The target is a DUF2442 domain-containing protein from Sphingomonadaceae: MIKLSHCKPVGDLRLSLSFSDGTTGIWDAADLLGSKDTPLTIPLRDPEAFARAFIDNGALAWPNGLELAPWTLHAEMKSAGLLKGQAA

The starting binder is an antibody Fv: VH: EVQLVESGGGLVKPGGSLRLSCAASGFDVEYVYMHWVRQTPEKRLEWVATISGRDGDTYFPDSVKGRFTISRDNAKNSLYLQMNSLRAEDTAVYYCARDANPYFSDPFLVPDVWGQGTTVTVSS VL: DIVMTQTPLSLSVTPGQPASISCKSSQRLPPKGGIILLNWYLQKPGQSPQLLIYYASYRDSGVPDRFSGSGSGTDFTLKISRVEAEDVGVYYCMQSANLPLTFGGGTKVEIK

Structure prediction before any mutation:
């Protein structure tokens, strides 16, 4: 199962993501965070709050409790041609 | 633009079978939870089936479990409901619906876009 | 199963007047990360249901600000501050906190 191994803020609402299959890419969260108002996404529209992302058991997480599925992120980035490196 | 168009409804005898289709556009059915919800002649809404976007796990209420199956064809961007052993109480308008939350690890389910519906009548 | 009970069963409202619809769940709908899994739908005559309010209090895109949702625990309310002719139809609440997903019985809103 695809998991995240590393995330790093790279400015604005973007993260450098590394996946368990050896692929990496830059994910831009602006569309997801702006798509619907929720108590979990609204606070993360602030870049300082967004930059506090971390990996929780292979998922992308934030201190406010939002957690995103790594397999969905991987599939979207792969479909958009944003992943580089060796896929296992 | 997100659209869902159901088809395949009709008149069927008790004990019969019917397969409903839902053609989706504007998003990929592969990555989202999808639902079937029916509306009875009394206008009550009843959840019928859900399929998850990643592993294709399926969920059903006891009233249809073992008789109905839900599936999708990602190449055709379509959702299906196979209905077997139909009963008079299965008579309803059947809607397919997209869920709003493709990214969340937890299934914070919100059916947000519904199709126009297709009518199933089970009568002898 | 969580039973969703709506009151009243029907409303007849003078245009411009407020309306209030109650939805009560047989079990508490606890928040998860600030999210209460209670939604509201409007089914206008001859149409499919359309989302109005998600997560108890958030308006979907394009929904007028005269609609508001509130509540927690077992008690939820949809308010229409000034009912207009286009608001006619049947309103349903729905919980997705537990399977099976369950809907309220509906509240019919008419203009008198």
């Amino acid at each position: 199962m695809i998991k995240l191994s590393h995330c790093k803020p790279v400015g604005d609402l973007r993260l450098s993501l590394s996946f368990s299959d050896g692929t990496t890419g830059i994910w831009d969260a602006a569309d997801l965070l702006g798509s619907k108002d929720t108590p979990l996404t609204i606070p993360l529209r602030d870049p300082e709050a967004f930059a506090r992302a971390f990996i929780d058991n292979g998922a992308l997480a934030w201190p406010n409790g939002l957690e995103l599925a790594p397999w969905t992120l991987h599939a979207e980035m792969k479909s958009a041609g944003l992943l580089k490196g060796q896929a296992a | 633009e997100v659209q869902l168009v159901e088809s395949g409804g009709g008149l069927v005898k008790p004990g019969g079978s019917l397969r409903l289709s839902c053609a989706a556009s504007g998003f990929d059915v592969e990555y989202v939870y999808m639902h079937w919800v029916r509306q009875t002649p009394e206008k009550r809404l009843e959840w019928v089936a859900t399929i998850s976007g990643r592993d294709g796990d399926t969920y059903f209420p006891d009233s249809v479990k073992g008789r109905f199956t839900i599936s999708r064809d990602n190449a055709k961007n379509s959702l299906y409901l196979q209905m077997n052993s139909l009963r008079a109480e299965d008579t309803a308008v059947y809607y397919c619906a997209r869920d709003a939350n493709p990214y969340f690890s937890d299934p914070f389910l919100v059916p947000d876009v519904w199709g126009q519906g297709t009518t199933v009548t089970v009568s002898s | 199963d969580i039973v969703m009970t709506q009151t009243p069963l029907s409303l007849s409202v003078t245009p411009g007047q407020p309306a209030s619809i109650s939805c009560k769940s047989s079990q508490r709908l606890p928040p998860k990360g600030g999210i209460i899994l209670l939604n509201w739908y409007l089914q206008k005559p001859g149409q499919s249901p359309q989302l109005l309010i998600y997560y108890a209090s958030y308006r979907d895109s394009g929904v007028p600000d005269r609609f508001s949702g509130s509540g927690s625990g077992t008690d939820f309310t949809l308010k229409i501050s000034r009912v207009e002719a286009e608001d006619v139809g049947v309103y349903y609440c729905m919980q997705s906190a537990n399977l099976p997903l369950t809907f309220g019985g509906g509240t019919k809103v008419e203009i008198k």

The site combines a target loop from Lys36 to Leu40, a strand from Gly65 to Leu68, and a helix bearing Trp71 to Glu76. Binder residues carry H: for the heavy chain or L: for the light, and target residues have no prefix. Numbering is sequential along each chain. CDR-H3 runs along the strand and reaches the helix, while the light chain covers the loop. All structures and outcomes here are computed predictions, and none comes from an assay.

Should L:G34M be made, recognition of the target is predicted to deteriorate. L:Gly34, in CDR-L1, only grazes Pro39, and the variant cannot be placed reliably on the target. The loop may need glycine's small size or backbone freedom. The starting design remains the current lead.

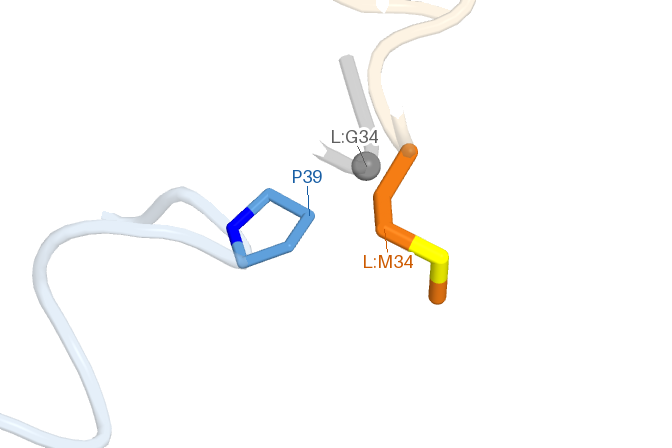
L:G34M near Pro39, with the old side chain in gray, the new one in orange and the target in blue. Each close-up shows one of several predicted models, with close polar atoms joined by dashes; some don't hold up in repeat predictions, and the text doesn't count them.

Our model suggests that L:I35V hinders recognition of the target. L:Ile35, also in CDR-L1, rests against Pro39 and Leu40. The variant has no dependable structure, but valine is one carbon shorter and may cover this nonpolar patch less fully.

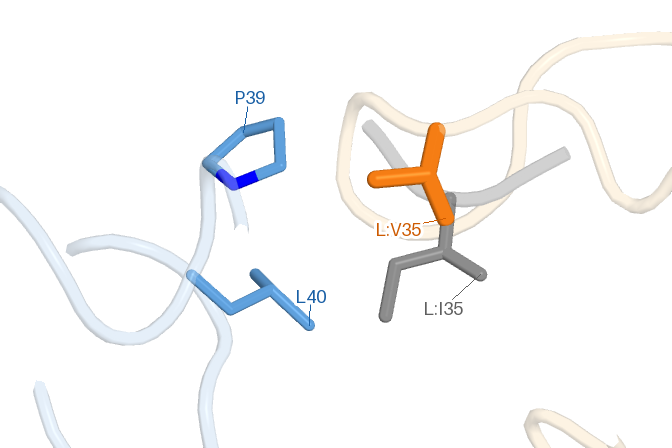
L:I35V beside Pro39 and Leu40.

What L:I35Y is expected to do, basically, is reduce binding. Again the modelled complex is uncertain. With both a smaller and a larger side chain falling behind, the surface of Pro39 and Leu40 seems to select for isoleucine's shape.

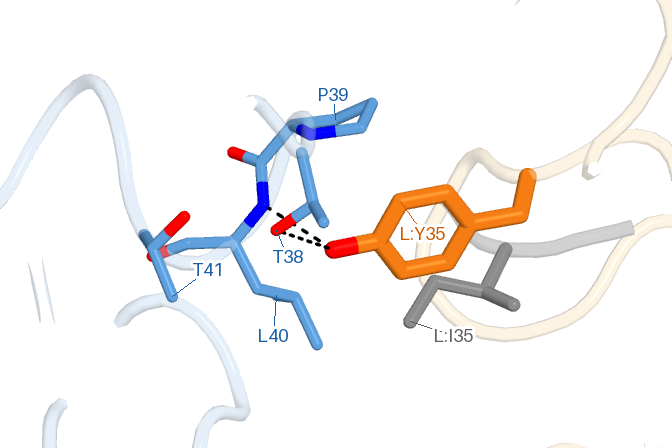
L:I35Y with Thr38, Pro39, Leu40 and Thr41.

Against the current lead, L:G33H + L:Y58E likely loses on predicted binding. L:Gly33 in CDR-L1 skims Pro39 and Leu40, while L:Tyr58 in CDR-L2 lies across Asp37, Thr38 and Pro39. Neither replacement can be located with confidence. Trading an aromatic ring for a negative charge near Asp37 is a plausible cost, but the effects of the two mutations cannot be separated.

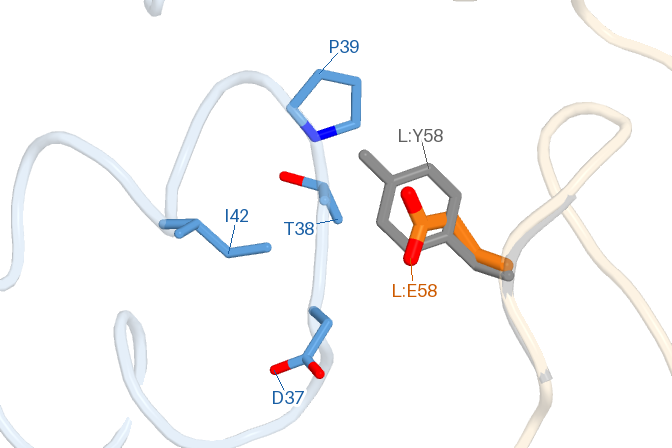
L:Y58E laid onto the earlier design's pose, with Asp37, Thr38, Pro39 and Ile42.

I'd call L:G33L a predicted winner for binding the target. Where glycine hardly reaches the target, leucine settles against Leu40 and Gly65. It probably extends the hydrophobic cover that L:Ile35 and H:Phe108 already give Leu40. This variant becomes the current lead.

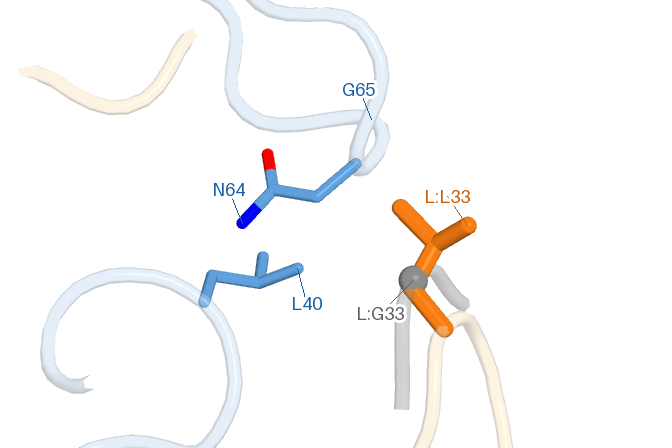
L:G33L among Leu40, Asn64 and Gly65.

Should H:D106Q be made, recognition of the target is expected to improve. H:Asp106 in CDR-H3 makes only marginal contact with Gly65, whereas glutamine hydrogen-bonds to that residue's backbone. The longer, neutral side chain can donate a hydrogen bond, and shedding a negative charge near Glu67 may also help. The mutation is carried forward.

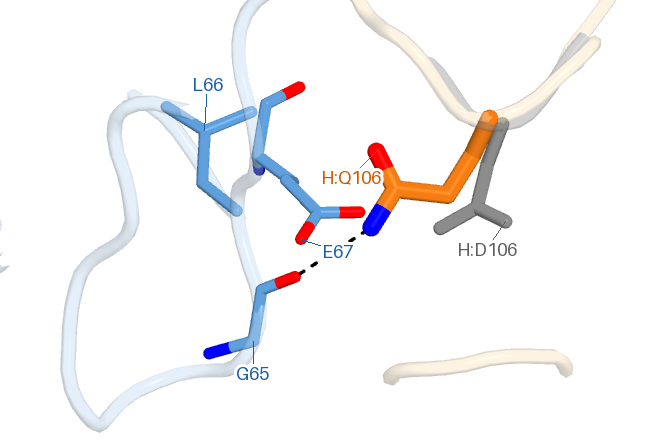
H:D106Q alongside Gly65, Leu66 and Glu67.

Our model suggests that H:Y103D severely hinders recognition of the target. H:Tyr103 in CDR-H3 nestles among Leu32, Thr72, Leu73 and Glu76, hydrogen-bonds to Glu76, and pairs its backbone with that of Ala69. No trustworthy pose emerges for the variant. Aspartate presumably leaves this partly nonpolar pocket underfilled and repels Glu76.

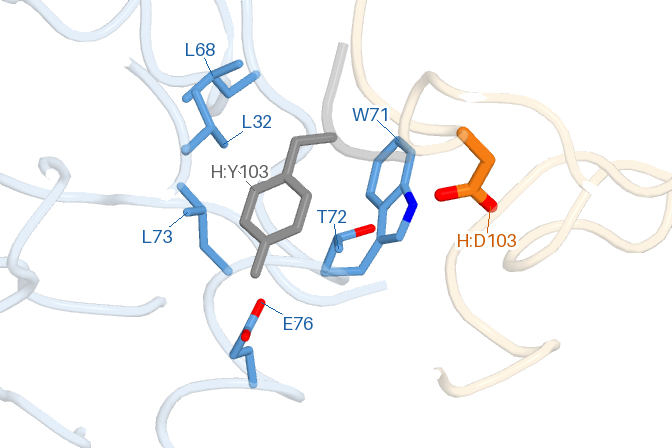
H:Y103D laid onto the earlier design's pose, with Leu32, Thr72, Leu73 and Glu76.

What H:S105D does, in the prediction, is reduce binding. H:Ser105 in CDR-H3 lies against Glu67, pairs with it backbone to backbone, and hydrogen-bonds to the backbone of Ala69. Aspartate keeps the pairing and touches Leu68 and Ala69, but loses the Ala69 bond. Its charge also sits close to Glu67, and that repulsion probably outweighs the added packing.

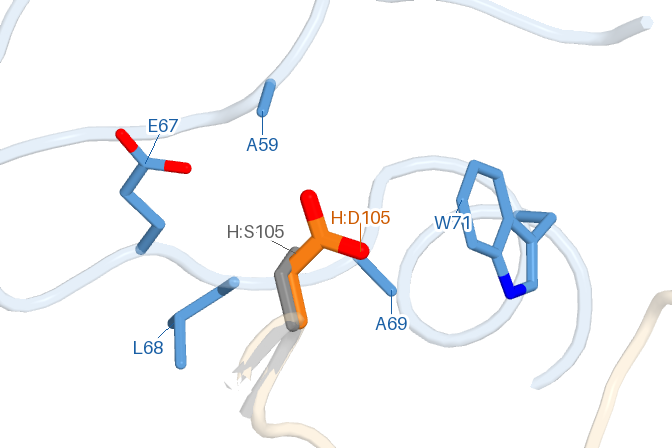
H:S105D with Glu67, Leu68 and Ala69.

Against the current lead, L:Y54R is predicted to lose heavily on binding. The framework residue L:Tyr54 leans on Lys36 and Asp37 and hydrogen-bonds to the Asp37 backbone. Arginine gives this up and brings a positive charge near Lys36, which also loses its salt bridge to L:Asp60 and its contact with H:Ala100. Farther away, H:Ser105 shifts its hydrogen bonding from Ala69 to Glu67, and H:Tyr31 meets Trp71. The disruption around Lys36 seems to dominate.

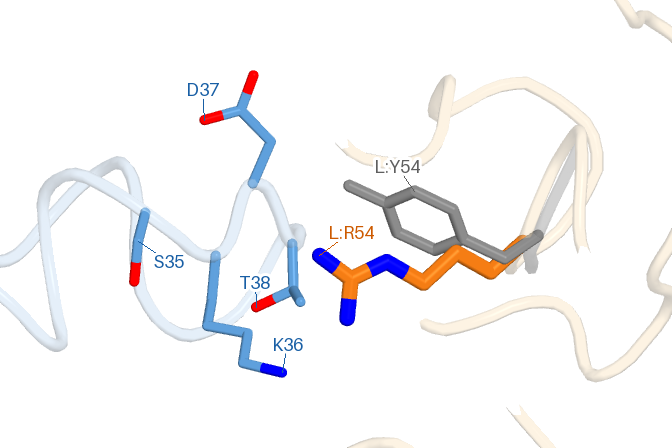
L:Y54R near Ser35, Lys36, Asp37 and Thr38.

I'd call L:G34A a predicted loser for binding the target. Alanine makes fuller contact with Pro39 than glycine does, and H:Tyr31 picks up Trp71, so the contacts do not explain the result. Together with the methionine variant, it suggests that CDR-L1 relies on a backbone shape that glycine adopts most easily.

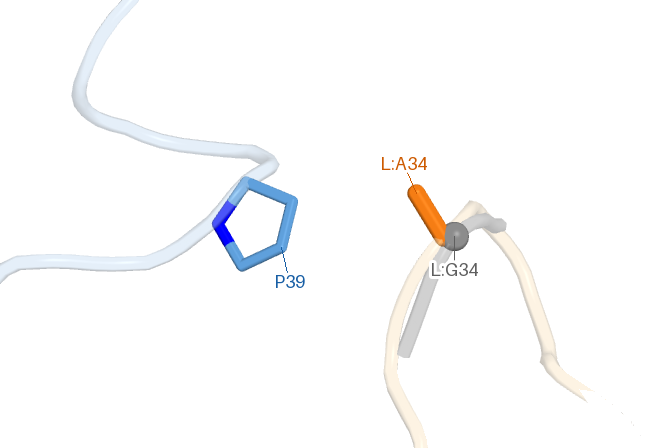
L:G34A next to Pro39.

Should H:N101F be made, recognition of the target is predicted to improve. H:Asn101 in CDR-H3 has no consistent contact with the target, while phenylalanine lies against Lys36 and Thr38. Both are polar residues with hydrocarbon portions that a ring can cover, which may account for the gain. H:Ser105 also exchanges its bond to Ala69 for packing there and new bonds to Glu67. The current lead takes on this mutation.

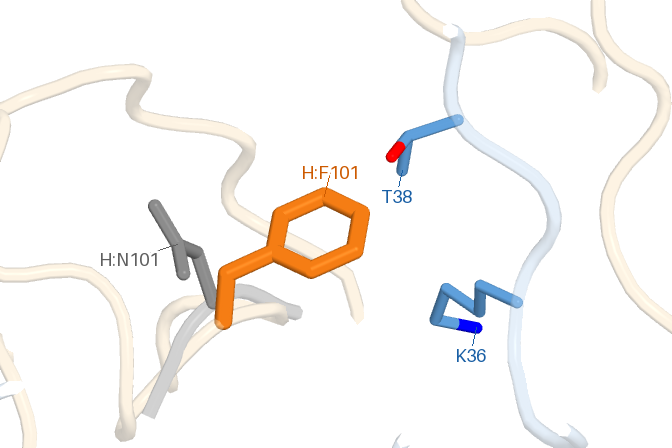
H:N101F beside Lys36 and Thr38.

Our model suggests that H:R54P does not appreciably affect recognition of the target. At this CDR-H2 position, arginine and proline both touch Met1 and Trp71, so the positive charge appears to add little. The current lead keeps arginine.

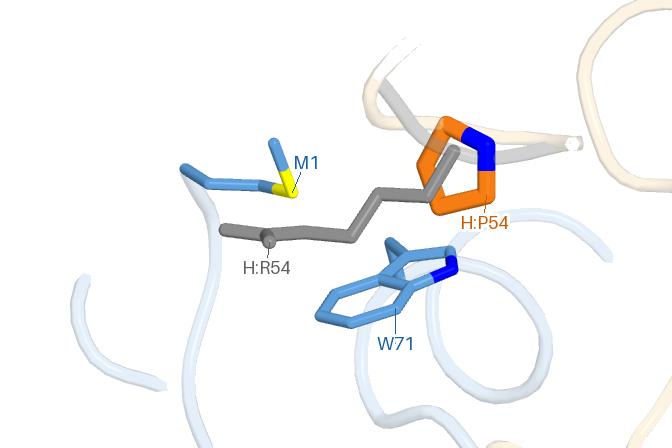
H:R54P with Met1 and Trp71.

What H:Y103L + H:S105H is expected to do is boost binding. H:Leu103 keeps tyrosine's packing partners and the backbone bond to Ala69, giving up the hydrogen bond to Glu76. H:His105 keeps the backbone pairing and a side-chain hydrogen bond with Glu67, and extends serine's packing to Leu68 and Trp71. That broader reach could explain the gain, but neither mutation is tested alone. Both enter the current lead.

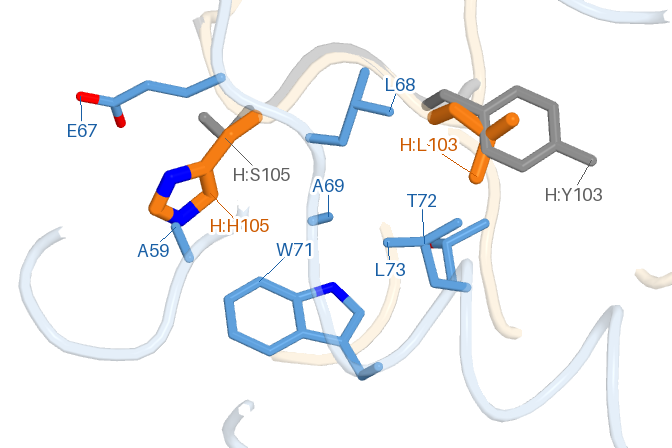
H:Y103L + H:S105H with Glu67, Leu68, Ala69, Trp71, Thr72 and Leu73.

Against the current lead, H:H105E likely loses on modelled binding. Glutamate retains the backbone pairing with Glu67 but drops histidine's side-chain bond to it and the contact with Trp71. H:Phe104 gains contact with Leu68, apparently too little to compensate. As with aspartate, an acid seems a poor neighbor for Glu67.

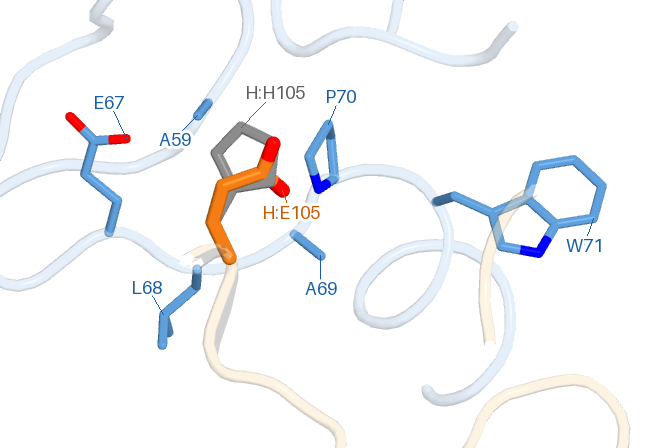
H:H105E near Glu67, Leu68, Ala69 and Trp71.

I'd call L:I35T a loser by a wide margin for predicted binding. Threonine scarcely reaches Pro39 and Leu40, where isoleucine sits snugly. It is about the size of valine but carries a hydroxyl, so it probably adds a polarity mismatch to the loss of reach.

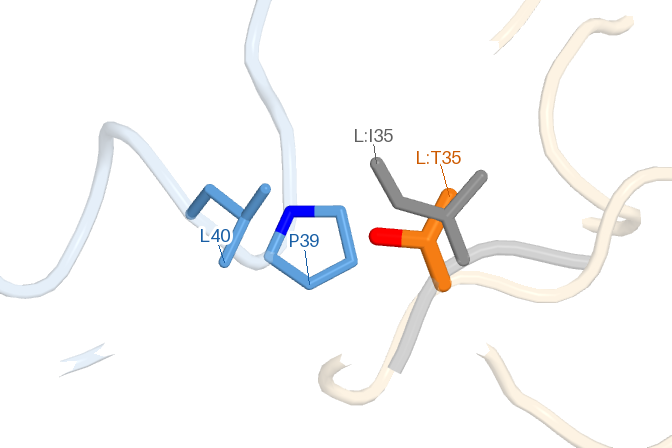
L:I35T facing Pro39 and Leu40.

Should H:L103D be made, recognition of the target is expected to deteriorate sharply. Aspartate holds on to Leu32, Thr72 and the Ala69 backbone, but no longer packs against Leu73 or Glu76, and its charge lies close to the latter. H:Phe104 again picks up Leu68. This supports the reading from H:Y103D that a short acid both underfills the pocket and repels its rim.

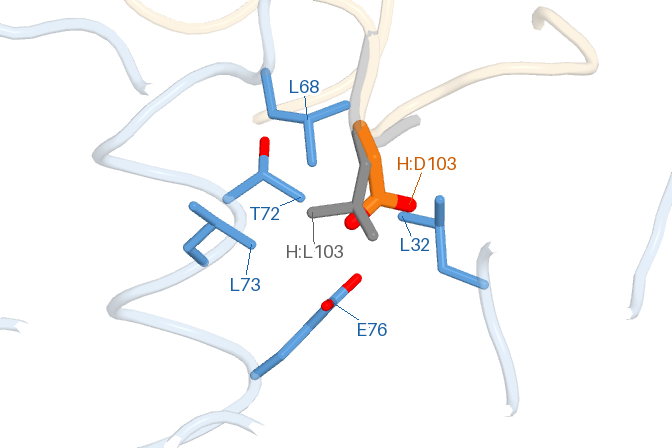
H:L103D among Leu32, Leu68, Thr72, Leu73 and Glu76.

Our model suggests that L:Y54Q greatly hinders recognition of the target. Glutamine only brushes Lys36, Asp37 and Thr38, and tyrosine's bond to the Asp37 backbone is gone. H:Ala100 comes off Lys36 and L:Leu33 off Leu40, although L:Tyr55 gains Pro39, L:Tyr58 gains Ile42 and H:Phe104 gains Leu68. Since a neutral replacement is also very costly, the arginine result probably reflects loss of the tyrosine itself and not just charge repulsion.

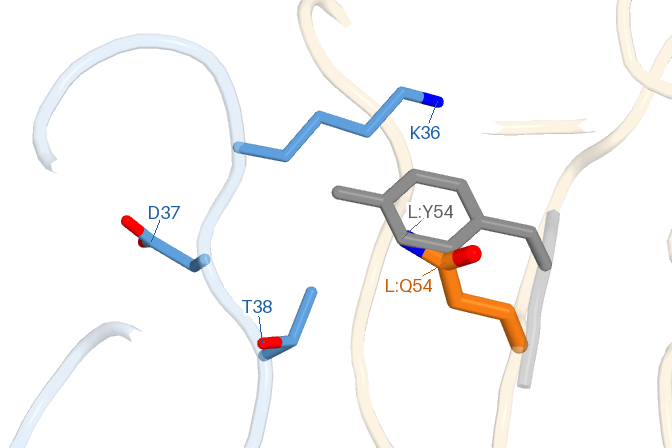
L:Y54Q beside Lys36, Asp37 and Thr38.

What H:L103K + L:L33F does, as computed, is reduce binding. H:Lys103 forms a salt bridge with Glu76 and keeps the Ala69 bond, but loses leucine's packing against Leu73 and Glu76. L:Phe33 meets Leu40 and Gly65 just as leucine does, and H:His105 gains Ala59. The salt bridge may not repay the lost packing, though the larger ring in CDR-L1 could also be responsible. Neither mutation is kept.

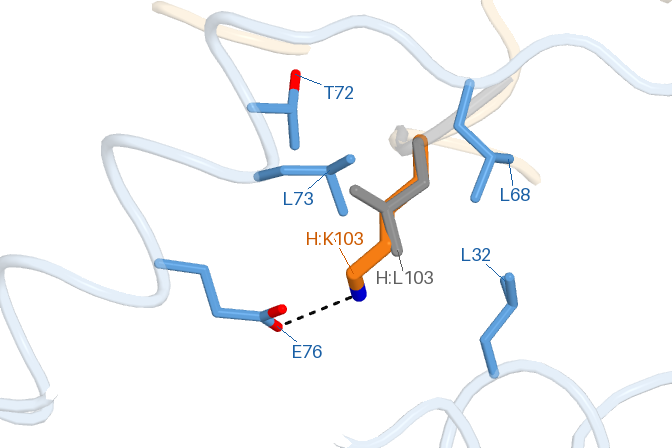
H:L103K with Leu32, Leu68, Thr72, Leu73 and Glu76.

The best design overall carries L:G33L + H:D106Q + H:N101F + H:Y103L + H:S105H. Its predicted binding is far better than that of the start, and its interface is modelled with confidence.

Its sequence is: VH: EVQLVESGGGLVKPGGSLRLSCAASGFDVEYVYMHWVRQTPEKRLEWVATISGRDGDTYFPDSVKGRFTISRDNAKNSLYLQMNSLRAEDTAVYYCARDAFPLFHQPFLVPDVWGQGTTVTVSS VL: DIVMTQTPLSLSVTPGQPASISCKSSQRLPPKLGIILLNWYLQKPGQSPQLLIYYASYRDSGVPDRFSGSGSGTDFTLKISRVEAEDVGVYYCMQSANLPLTFGGGTKVEIK

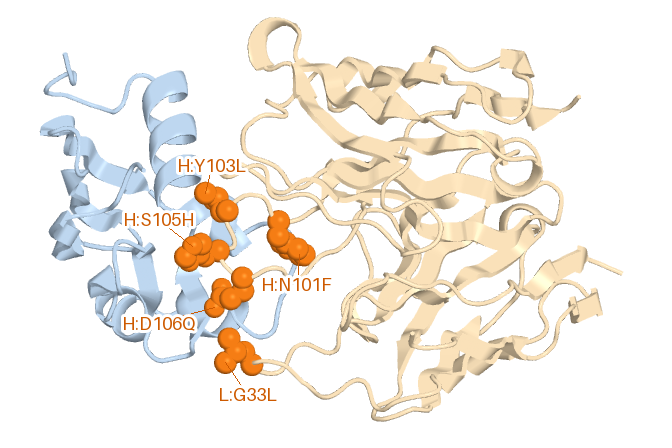
The whole final complex, with the target in pale blue, the binder in pale orange and side chains that differ from the start as orange spheres.

The predictions favor a binder whose CDR-H3 pairs its backbone with Glu67 and Ala69 and fills the surrounding surface with uncharged side chains. H:103 suits a sizeable hydrophobic residue, leucine or tyrosine, against Leu32, Thr72 and Leu73. Alongside that leucine, histidine at H:105 bonds to Glu67 and reaches Trp71. Glutamine at H:106 bonds to the strand's backbone, and phenylalanine at H:101 covers Lys36 and Thr38. H:Phe104, H:Phe108 and the salt bridges from H:Asp112 and L:Asp60 to Lys36 also belong to the interface, though no variant mutates them. H:54 accepts proline as readily as arginine.

On the light chain, the predictions favor leucine at L:33, glycine at L:34 and isoleucine at L:35 around Pro39 and Leu40, with tyrosine at L:54 against Lys36 and Asp37. They argue against acids at H:103 and H:105, which face the target's glutamates, and against adding a side chain at L:34. They also disfavor a shorter, more polar or bulkier residue at L:35, and giving up the tyrosine at L:54.